Scientist: A cysteine stands out in this site, fittingly, since the target, pyroglutamyl-peptidase I from sordariomyceta, is a cysteine peptidase.

The target sequence is: MGSTDTSIPSGEDEVTVFVTGFGPFRVESPVNPSWEVAKALPPFLPPSKPSASSDTSLIAEHPTVRILVHPEPVHVAYKTVRELVPRLWGSSRIDYVIHIGMATSRKFYSVERRGHRDGYEMRDVDGELLNDTEEGKEEWDGLPRELLTDVNVDDVWQRWRAALLDTDVRISEDAGRYLCDYIYYSSLAHLYRNGKERKVVFLHIPVNSDDASVKTGIEVTLELIRAIVQCSRVKKALHE

The 71-residue minibinder starts as: QEKVDDVNEETFKKLLKELAAKFKEGKVEQDLESKERIIKSFVKEMKEKGLLKGKTIKELVLMMLDVYVNI

Co-folded model of the target and the binder:
Amino acid sequence: MGSTDTSIPSGEDEVTVFVTGFGPFRVESPVNPSWEVAKALPPFLPPSKPSASSDTSLIAEHPTVRILVHPEPVHVAYKTVRELVPRLWGSSRIDYVIHIGMATSRKFYSVERRGHRDGYEMRDVDGELLNDTEEGKEEWDGLPRELLTDVNVDDVWQRWRAALLDTDVRISEDAGRYLCDYIYYSSLAHLYRNGKERKVVFLHIPVNSDDASVKTGIEVTLELIRAIVQCSRVKKALHE
Amino acid sequence: QEKVDDVNEETFKKLLKELAAKFKEGKVEQDLESKERIIKSFVKEMKEKGLLKGKTIKELVLMMLDVYVNI
């Protein structure tokens, strides 16, 4: 075996992050920037940019991070999400999920701390109300009104904003009451019911879909992934 | 813009008119009953959180869009 390119065995210290983005909401606005960002993510997290300090060069920054993207934009419908989430989390090798969605009225990027069980009053793009079906009505019986991610978003946010000094990134407590919050709570609820750690966050991005905005969204997403993985590594080291 | 302390019938009608205009841009028109339910639910939640007082109609519309029209 010649010097074939890898000094690290694949798979032994690898983290897999799965990403979703939404399809269009409006006929006259066929582009949802969350899908444009998601579909453009690289298959592996690139190395971090060097800082003026050499601190990060003394410690292995993170394992290999594989980024998998759902192959289609997520249709903006309750039924689609209800069917997707169990399949998504049923995959054998996903460590984290990031759901990306567009925030119509926000000019900043935000990571959502929690999803909400109740309050889905709007019809989806197929004209369906959540509570018009027995599946929708019974879906969350007995589950908490709010579910929080088990990702330490306070620590993640500190790392995230430090990597993105020119970009407004925040923690949000309210993902809304439409499909963004629905998919987030659906993932949180699935993990909660199955006794699994809730390794999922929701990223809200602004409505802008021009090339520069999509490029910024990609950078924001990559640095969020990096922050999550770095936070996880520090937590693991402290408990061992 | 004129600030509100509570949502009376006139303010509700203004919110309904503005919400209807914004929902026309969506793929699926929300019927009148759905729009009224959405506004009532939003107002109830904002009052409970102490977030209603001091807002303009324009601000309330933007807040409703943030709650209900994020994809």

How do we judge its mutations?

Colleague: Each variant is compared with the template, the best design so far. All structures and binding effects here are computed predictions, not measurements.

Scientist: If E45->D and L62->M were the only differences from the starting binder, would binding stay the same?

Colleague: No, it is predicted to decrease. E45, in the binder's second helix, forms a salt bridge with target R177, while L62, in the third, grazes target S105. The variant cannot be placed reliably, so contacts do not show which mutation is responsible.

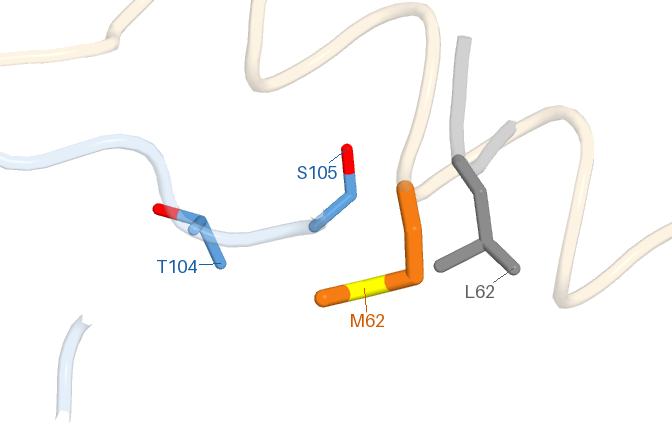
L62->M near target T104 and S105, with the old side chain gray, the new one orange and target residues blue. In every panel, a dashed line is a polar contact in that particular model; the text counts only contacts that most of the models share.

Scientist: Does the I38->L variant enhance binding?

Colleague: Yes, predicted binding improves, and this becomes the template. Both side chains rest against target E121 and M122 from the second helix, though binder I71 loses touch with target F22. Leucine may suit the helix better; the contacts alone don't explain the gain.

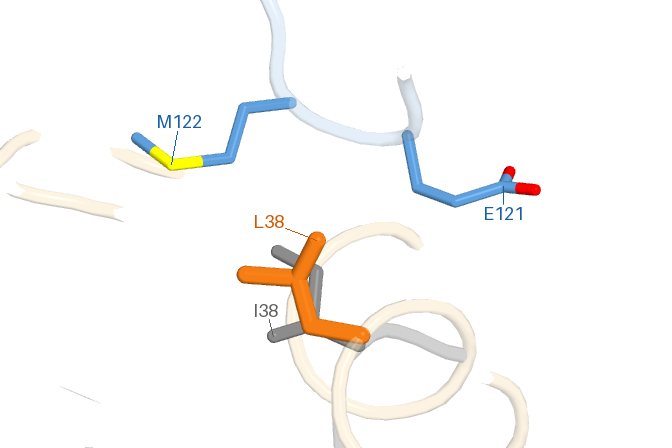
I38->L beside target E121 and M122.

Scientist: Were the binder to carry E45->A, how would it fare?

Colleague: Likely far worse than the template, with no dependable modelled pose. Alanine cannot reach target R177 as glutamate does, but whether charge or length matters is unclear from this variant.

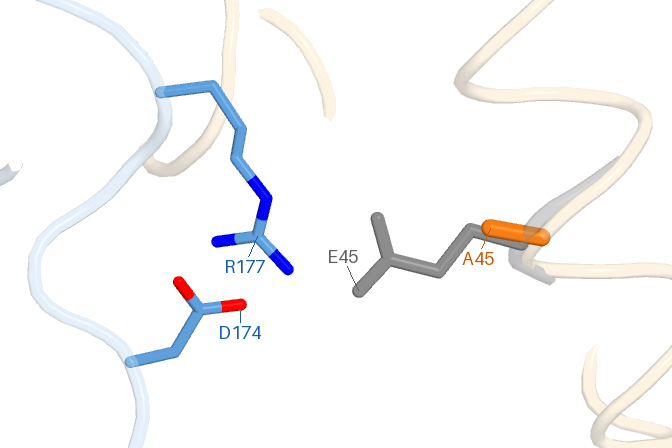
E45->A laid onto the template's pose, with target D174 and R177.

Scientist: Does D31->I improve complementarity?

Colleague: No, predicted binding worsens sharply, and the pose becomes uncertain. Binder D31 pairs with target R123 from a loop. Isoleucine removes that charge, and its branched, oily side chain may also disturb the loop.

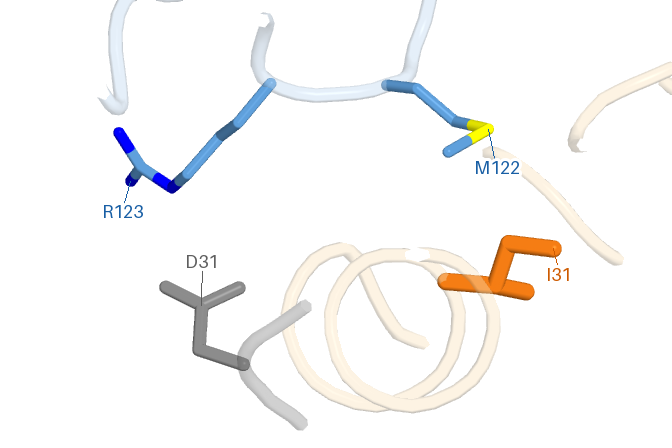
D31->I laid onto the template's pose, with target M122 and R123.

Scientist: Do V69->M and I71->Q, in the binder's tail, make the association less stable?

Colleague: Yes, it is predicted to weaken. M69 keeps a backbone hydrogen bond to target T104 but lacks valine's contact with F25. I71 nestles among target F25, V76, M102 and Y178; glutamine gives up V76 and Y178 while adding backbone bonds to L179 and the cysteine, C180. Lost hydrophobic contact may outweigh those bonds, though neither mutation is isolated here.

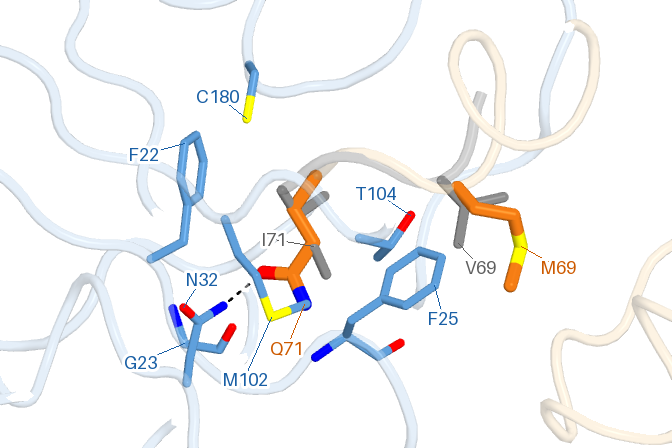
V69->M and I71->Q with target F25, N32, M102, T104 and C180.

Scientist: With V28->L as the only difference, would binding hold steady?

Colleague: No, it is expected to fall. Valine in this binder loop touches target F25, whereas leucine meets M122 instead. The smaller side chain seems better suited to lying beside the aromatic ring.

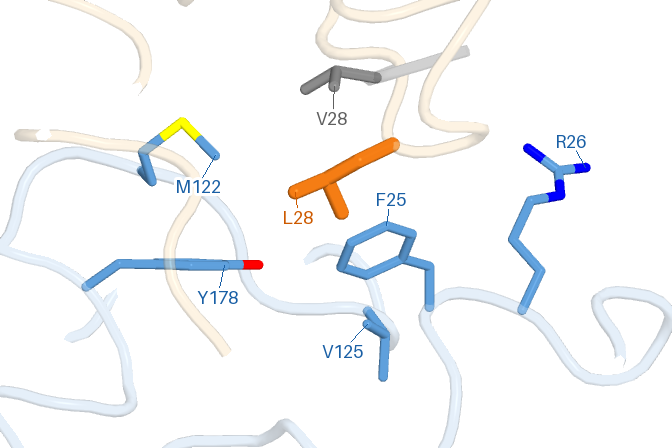
V28->L with target F25 and M122.

Scientist: Does V67->Y strengthen binding?

Colleague: Yes, in the prediction, and the template takes it on. Valine in the third helix lies against target G176 and R177, with a backbone bond to R177. Tyrosine keeps all that, reaches D174, and hydrogen-bonds to both D174 and R177. A ring tipped with a hydroxyl plausibly suits this charged surface.

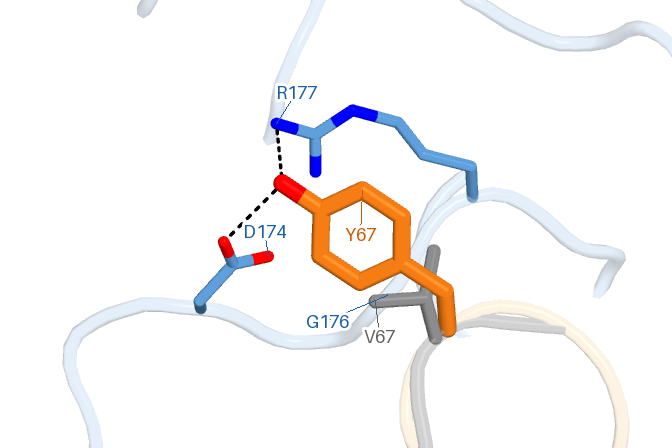
V67->Y with target D174, G176 and R177.

Scientist: How would a binder carrying E29->Q and Y68->M compare?

Colleague: Far worse, by prediction. Loop residue 29 loses its salt bridge with target R26 and only brushes R123. In the third helix, M68 keeps tyrosine's contact with target M122 but not R177. Binder V28 also leaves F25, and binder R37 loses its hydrogen bond to the E121 backbone. Either mutation could be responsible.

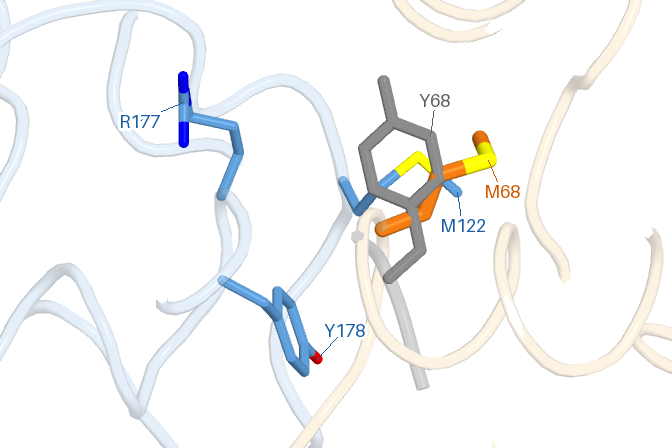
Y68->M with target M122, R177 and Y178.

Scientist: Do G26->N and V69->M give a better fit?

Colleague: Yes, modelled binding improves, and both enter the template. At the end of the first helix, N26 touches target F25, where glycine has no lasting contact. M69 retains F25 and a backbone bond to T104, though it engages T104 less than valine does. The added F25 contact may help, but the credit belongs to the pair. Binder D31 loses its salt bridge to R123, so that bridge appears dispensable.

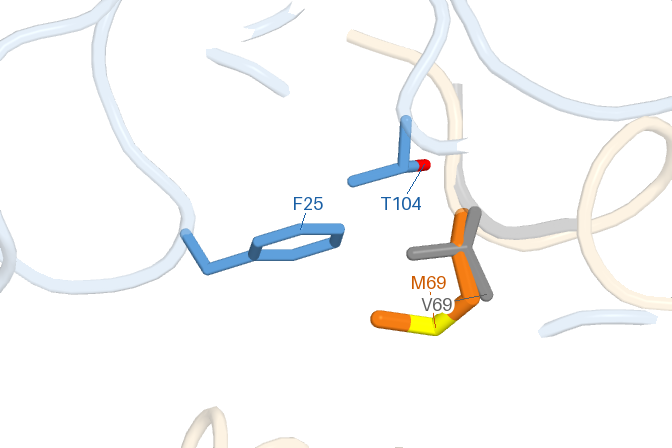
V69->M beside target F25 and T104.

Scientist: Does I71->Q alone destabilize the association?

Colleague: Yes, the complex is predicted to be less stable. Glutamine retains target F25, Y178 and the backbone bond to M102, but loses isoleucine's packing with P24, V76 and M102 and its bond to N32. Binder M69 also leaves F25. This pocket apparently prefers a hydrophobic occupant.

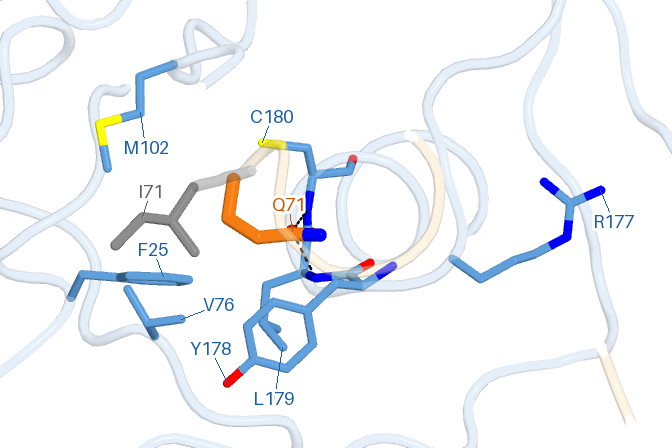
I71->Q with target F25, V76, M102 and Y178.

Scientist: If D66->E and I71->Q were the only changes, would binding be unaltered?

Colleague: No, a large drop is predicted. In the third helix, E66 preserves aspartate's salt bridge with target R106 and adds a hydrogen bond to S105. Q71 loses P24, V76 and Y178, and binder K49 loses its bridge to D174. Since I71->Q alone costs less, the longer acid probably adds a penalty, despite its extra bond.

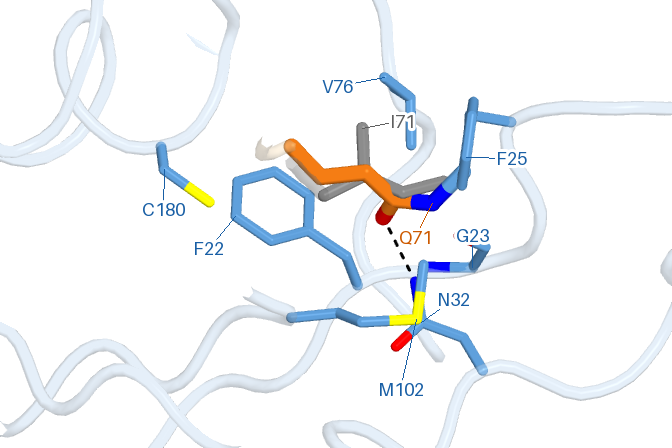
I71->Q with target F25, N32, V76, M102 and C180.

Scientist: Does the E45->K variant bind more strongly?

Colleague: No, predicted binding is about the same, so the template stays. Lysine gives up the R177 bridge and sits near the like-charged target R145, but position 45 no longer puts an acid beside D174. Binder S41 gains a hydrogen bond to E121, while Y67 loses D174. Given alanine's result, length may matter more than charge.

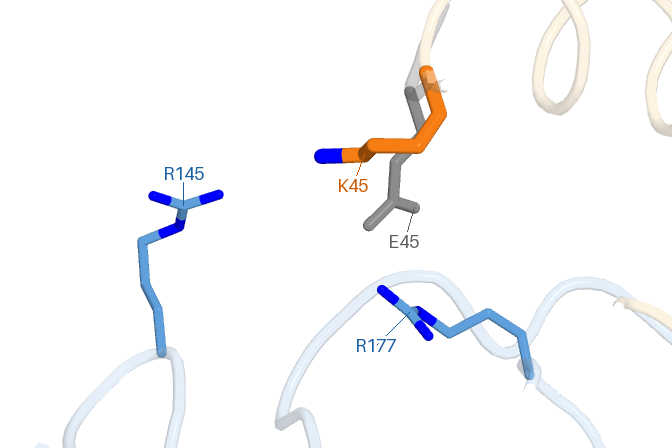
E45->K with target R145 and R177.

Scientist: Were the binder to carry E45->M and L62->E, where would it stand?

Colleague: Likely on par with the template, which is retained. M45 has no consistent target contact, while E62 turns leucine's glancing touch on target S105 into a hydrogen bond. Binder R37 and K49 lose salt bridges, and D31 regains its own. The changes may offset each other, but a long side chain at 45 again looks acceptable.

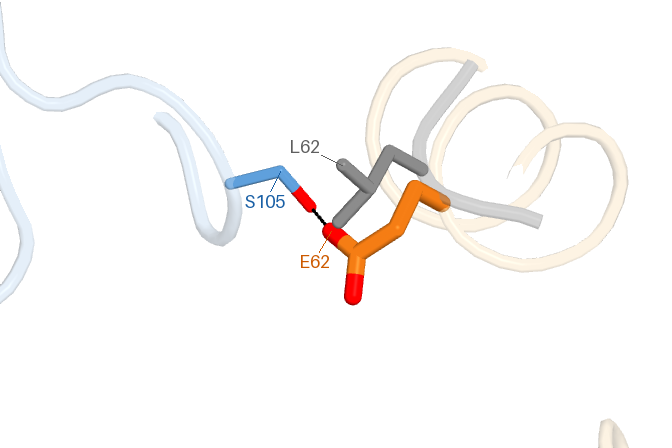
L62->E beside target S105.

Scientist: Do Y67->K and I71->Q improve complementarity?

Colleague: No, computed binding worsens. K67 forms a salt bridge with target D174 but loses tyrosine's side-chain hydrogen bonding and puts positive charge beside R177. Q71 touches F22 and C180 while giving up packing with P24, V76, M102 and Y178. I71->Q is unfavorable by itself, so lysine's share is unclear.

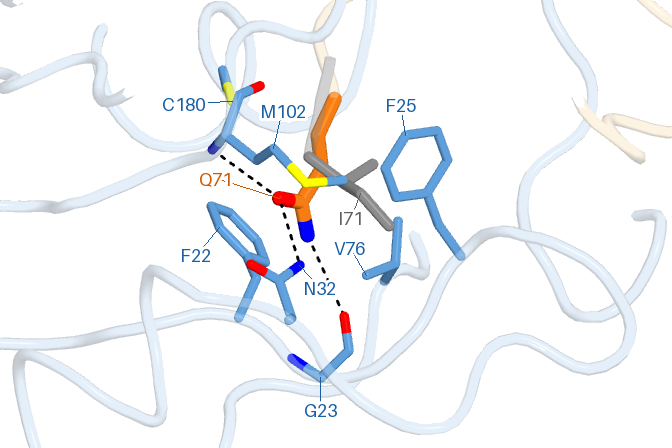
I71->Q with target F22, F25, N32, V76, M102 and C180.

Scientist: Does E29->D loosen the association?

Colleague: No, predicted stability is about the same, and the template stands. The shorter acid loses the salt bridge with target R26 and merely skims R26 and R123. That bridge seems to contribute little, hinting that Y68->M matters more in the earlier pair, though it is never isolated.

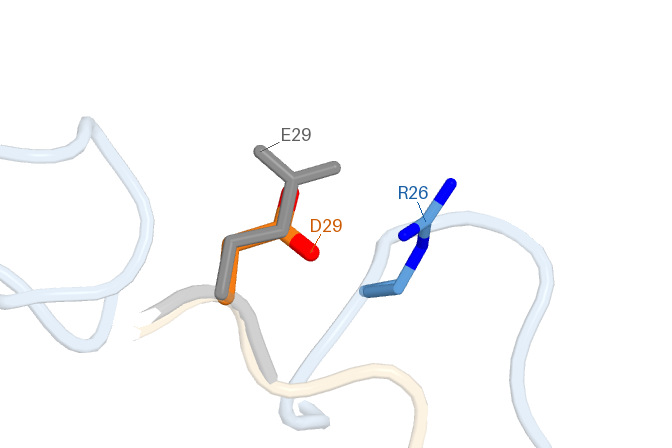
E29->D near target R26.

Scientist: If N70->D were the sole difference, would binding remain the same?

Colleague: Yes, roughly, in the prediction, and it is not carried forward. The similarly shaped aspartate keeps this tail position against target M102 and A103, preserves the bond to the T104 backbone and adds another to T104. Binder R37 loses its salt bridge with E121, perhaps cancelling any gain.

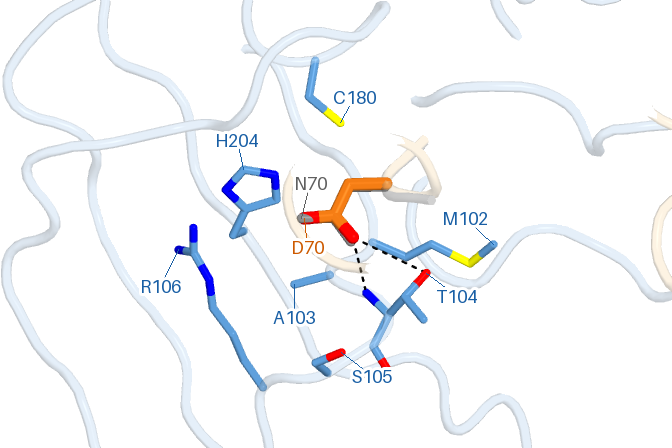
N70->D with target M102, A103 and T104.

Scientist: Does the variant with N70->L and I71->L enhance binding?

Colleague: No, it reduces predicted binding. L70 keeps target A103 and reaches A175, C180 and H204, but loses M102 and the hydrogen bond to T104. L71 keeps F25, M102 and Y178 while losing P24, V76 and the N32 bond. Hydrophobicity alone seems insufficient in the tail, though the two effects cannot be separated.

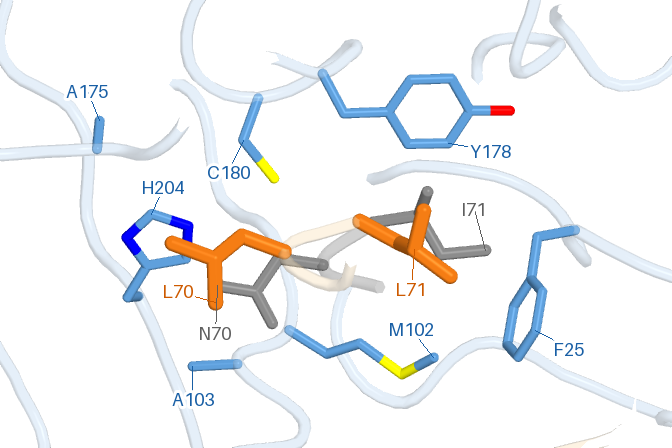
N70->L and I71->L with target F25, M102, A103, Y178, C180 and H204.

Scientist: Which design comes out best overall?

Colleague: The one carrying G26->N, I38->L, V67->Y and V69->M. It is predicted to bind far better than the start, with a confidently modelled interface.

Its sequence is: QEKVDDVNEETFKKLLKELAAKFKENKVEQDLESKERLIKSFVKEMKEKGLLKGKTIKELVLMMLDYYMNI

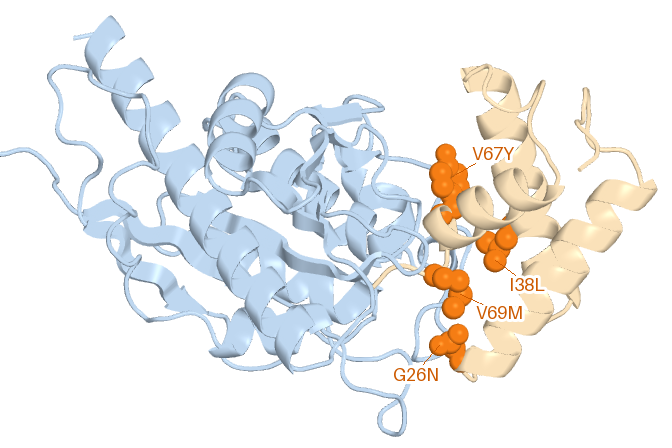
The final complex, with the target pale blue, the binder pale orange and side chains that differ from the start as orange spheres.

Scientist: What does this target want from a binder?

Colleague: The predictions favor isoleucine at binder position 71, in the pocket lined by target P24, F25, V76, M102 and Y178, next to a small polar residue at 70 that bonds to T104. They favor surrounding target F25 with binder N26, V28 and M69, and covering M122 with L38 and probably Y68. Tyrosine at 67 suits the target's D174 to R177 loop, and aspartate at 66 appears preferable against R106.

Individual salt bridges from binder positions 29, 31 and 45 look expendable, yet the side chains still matter: long ones are tolerated at 45, and aspartate is the safer choice at 31. The predictions argue against alanine at 45, isoleucine at 31, leucine at 28, and trading the hydrophobic fit at 71 for glutamine's hydrogen bonds.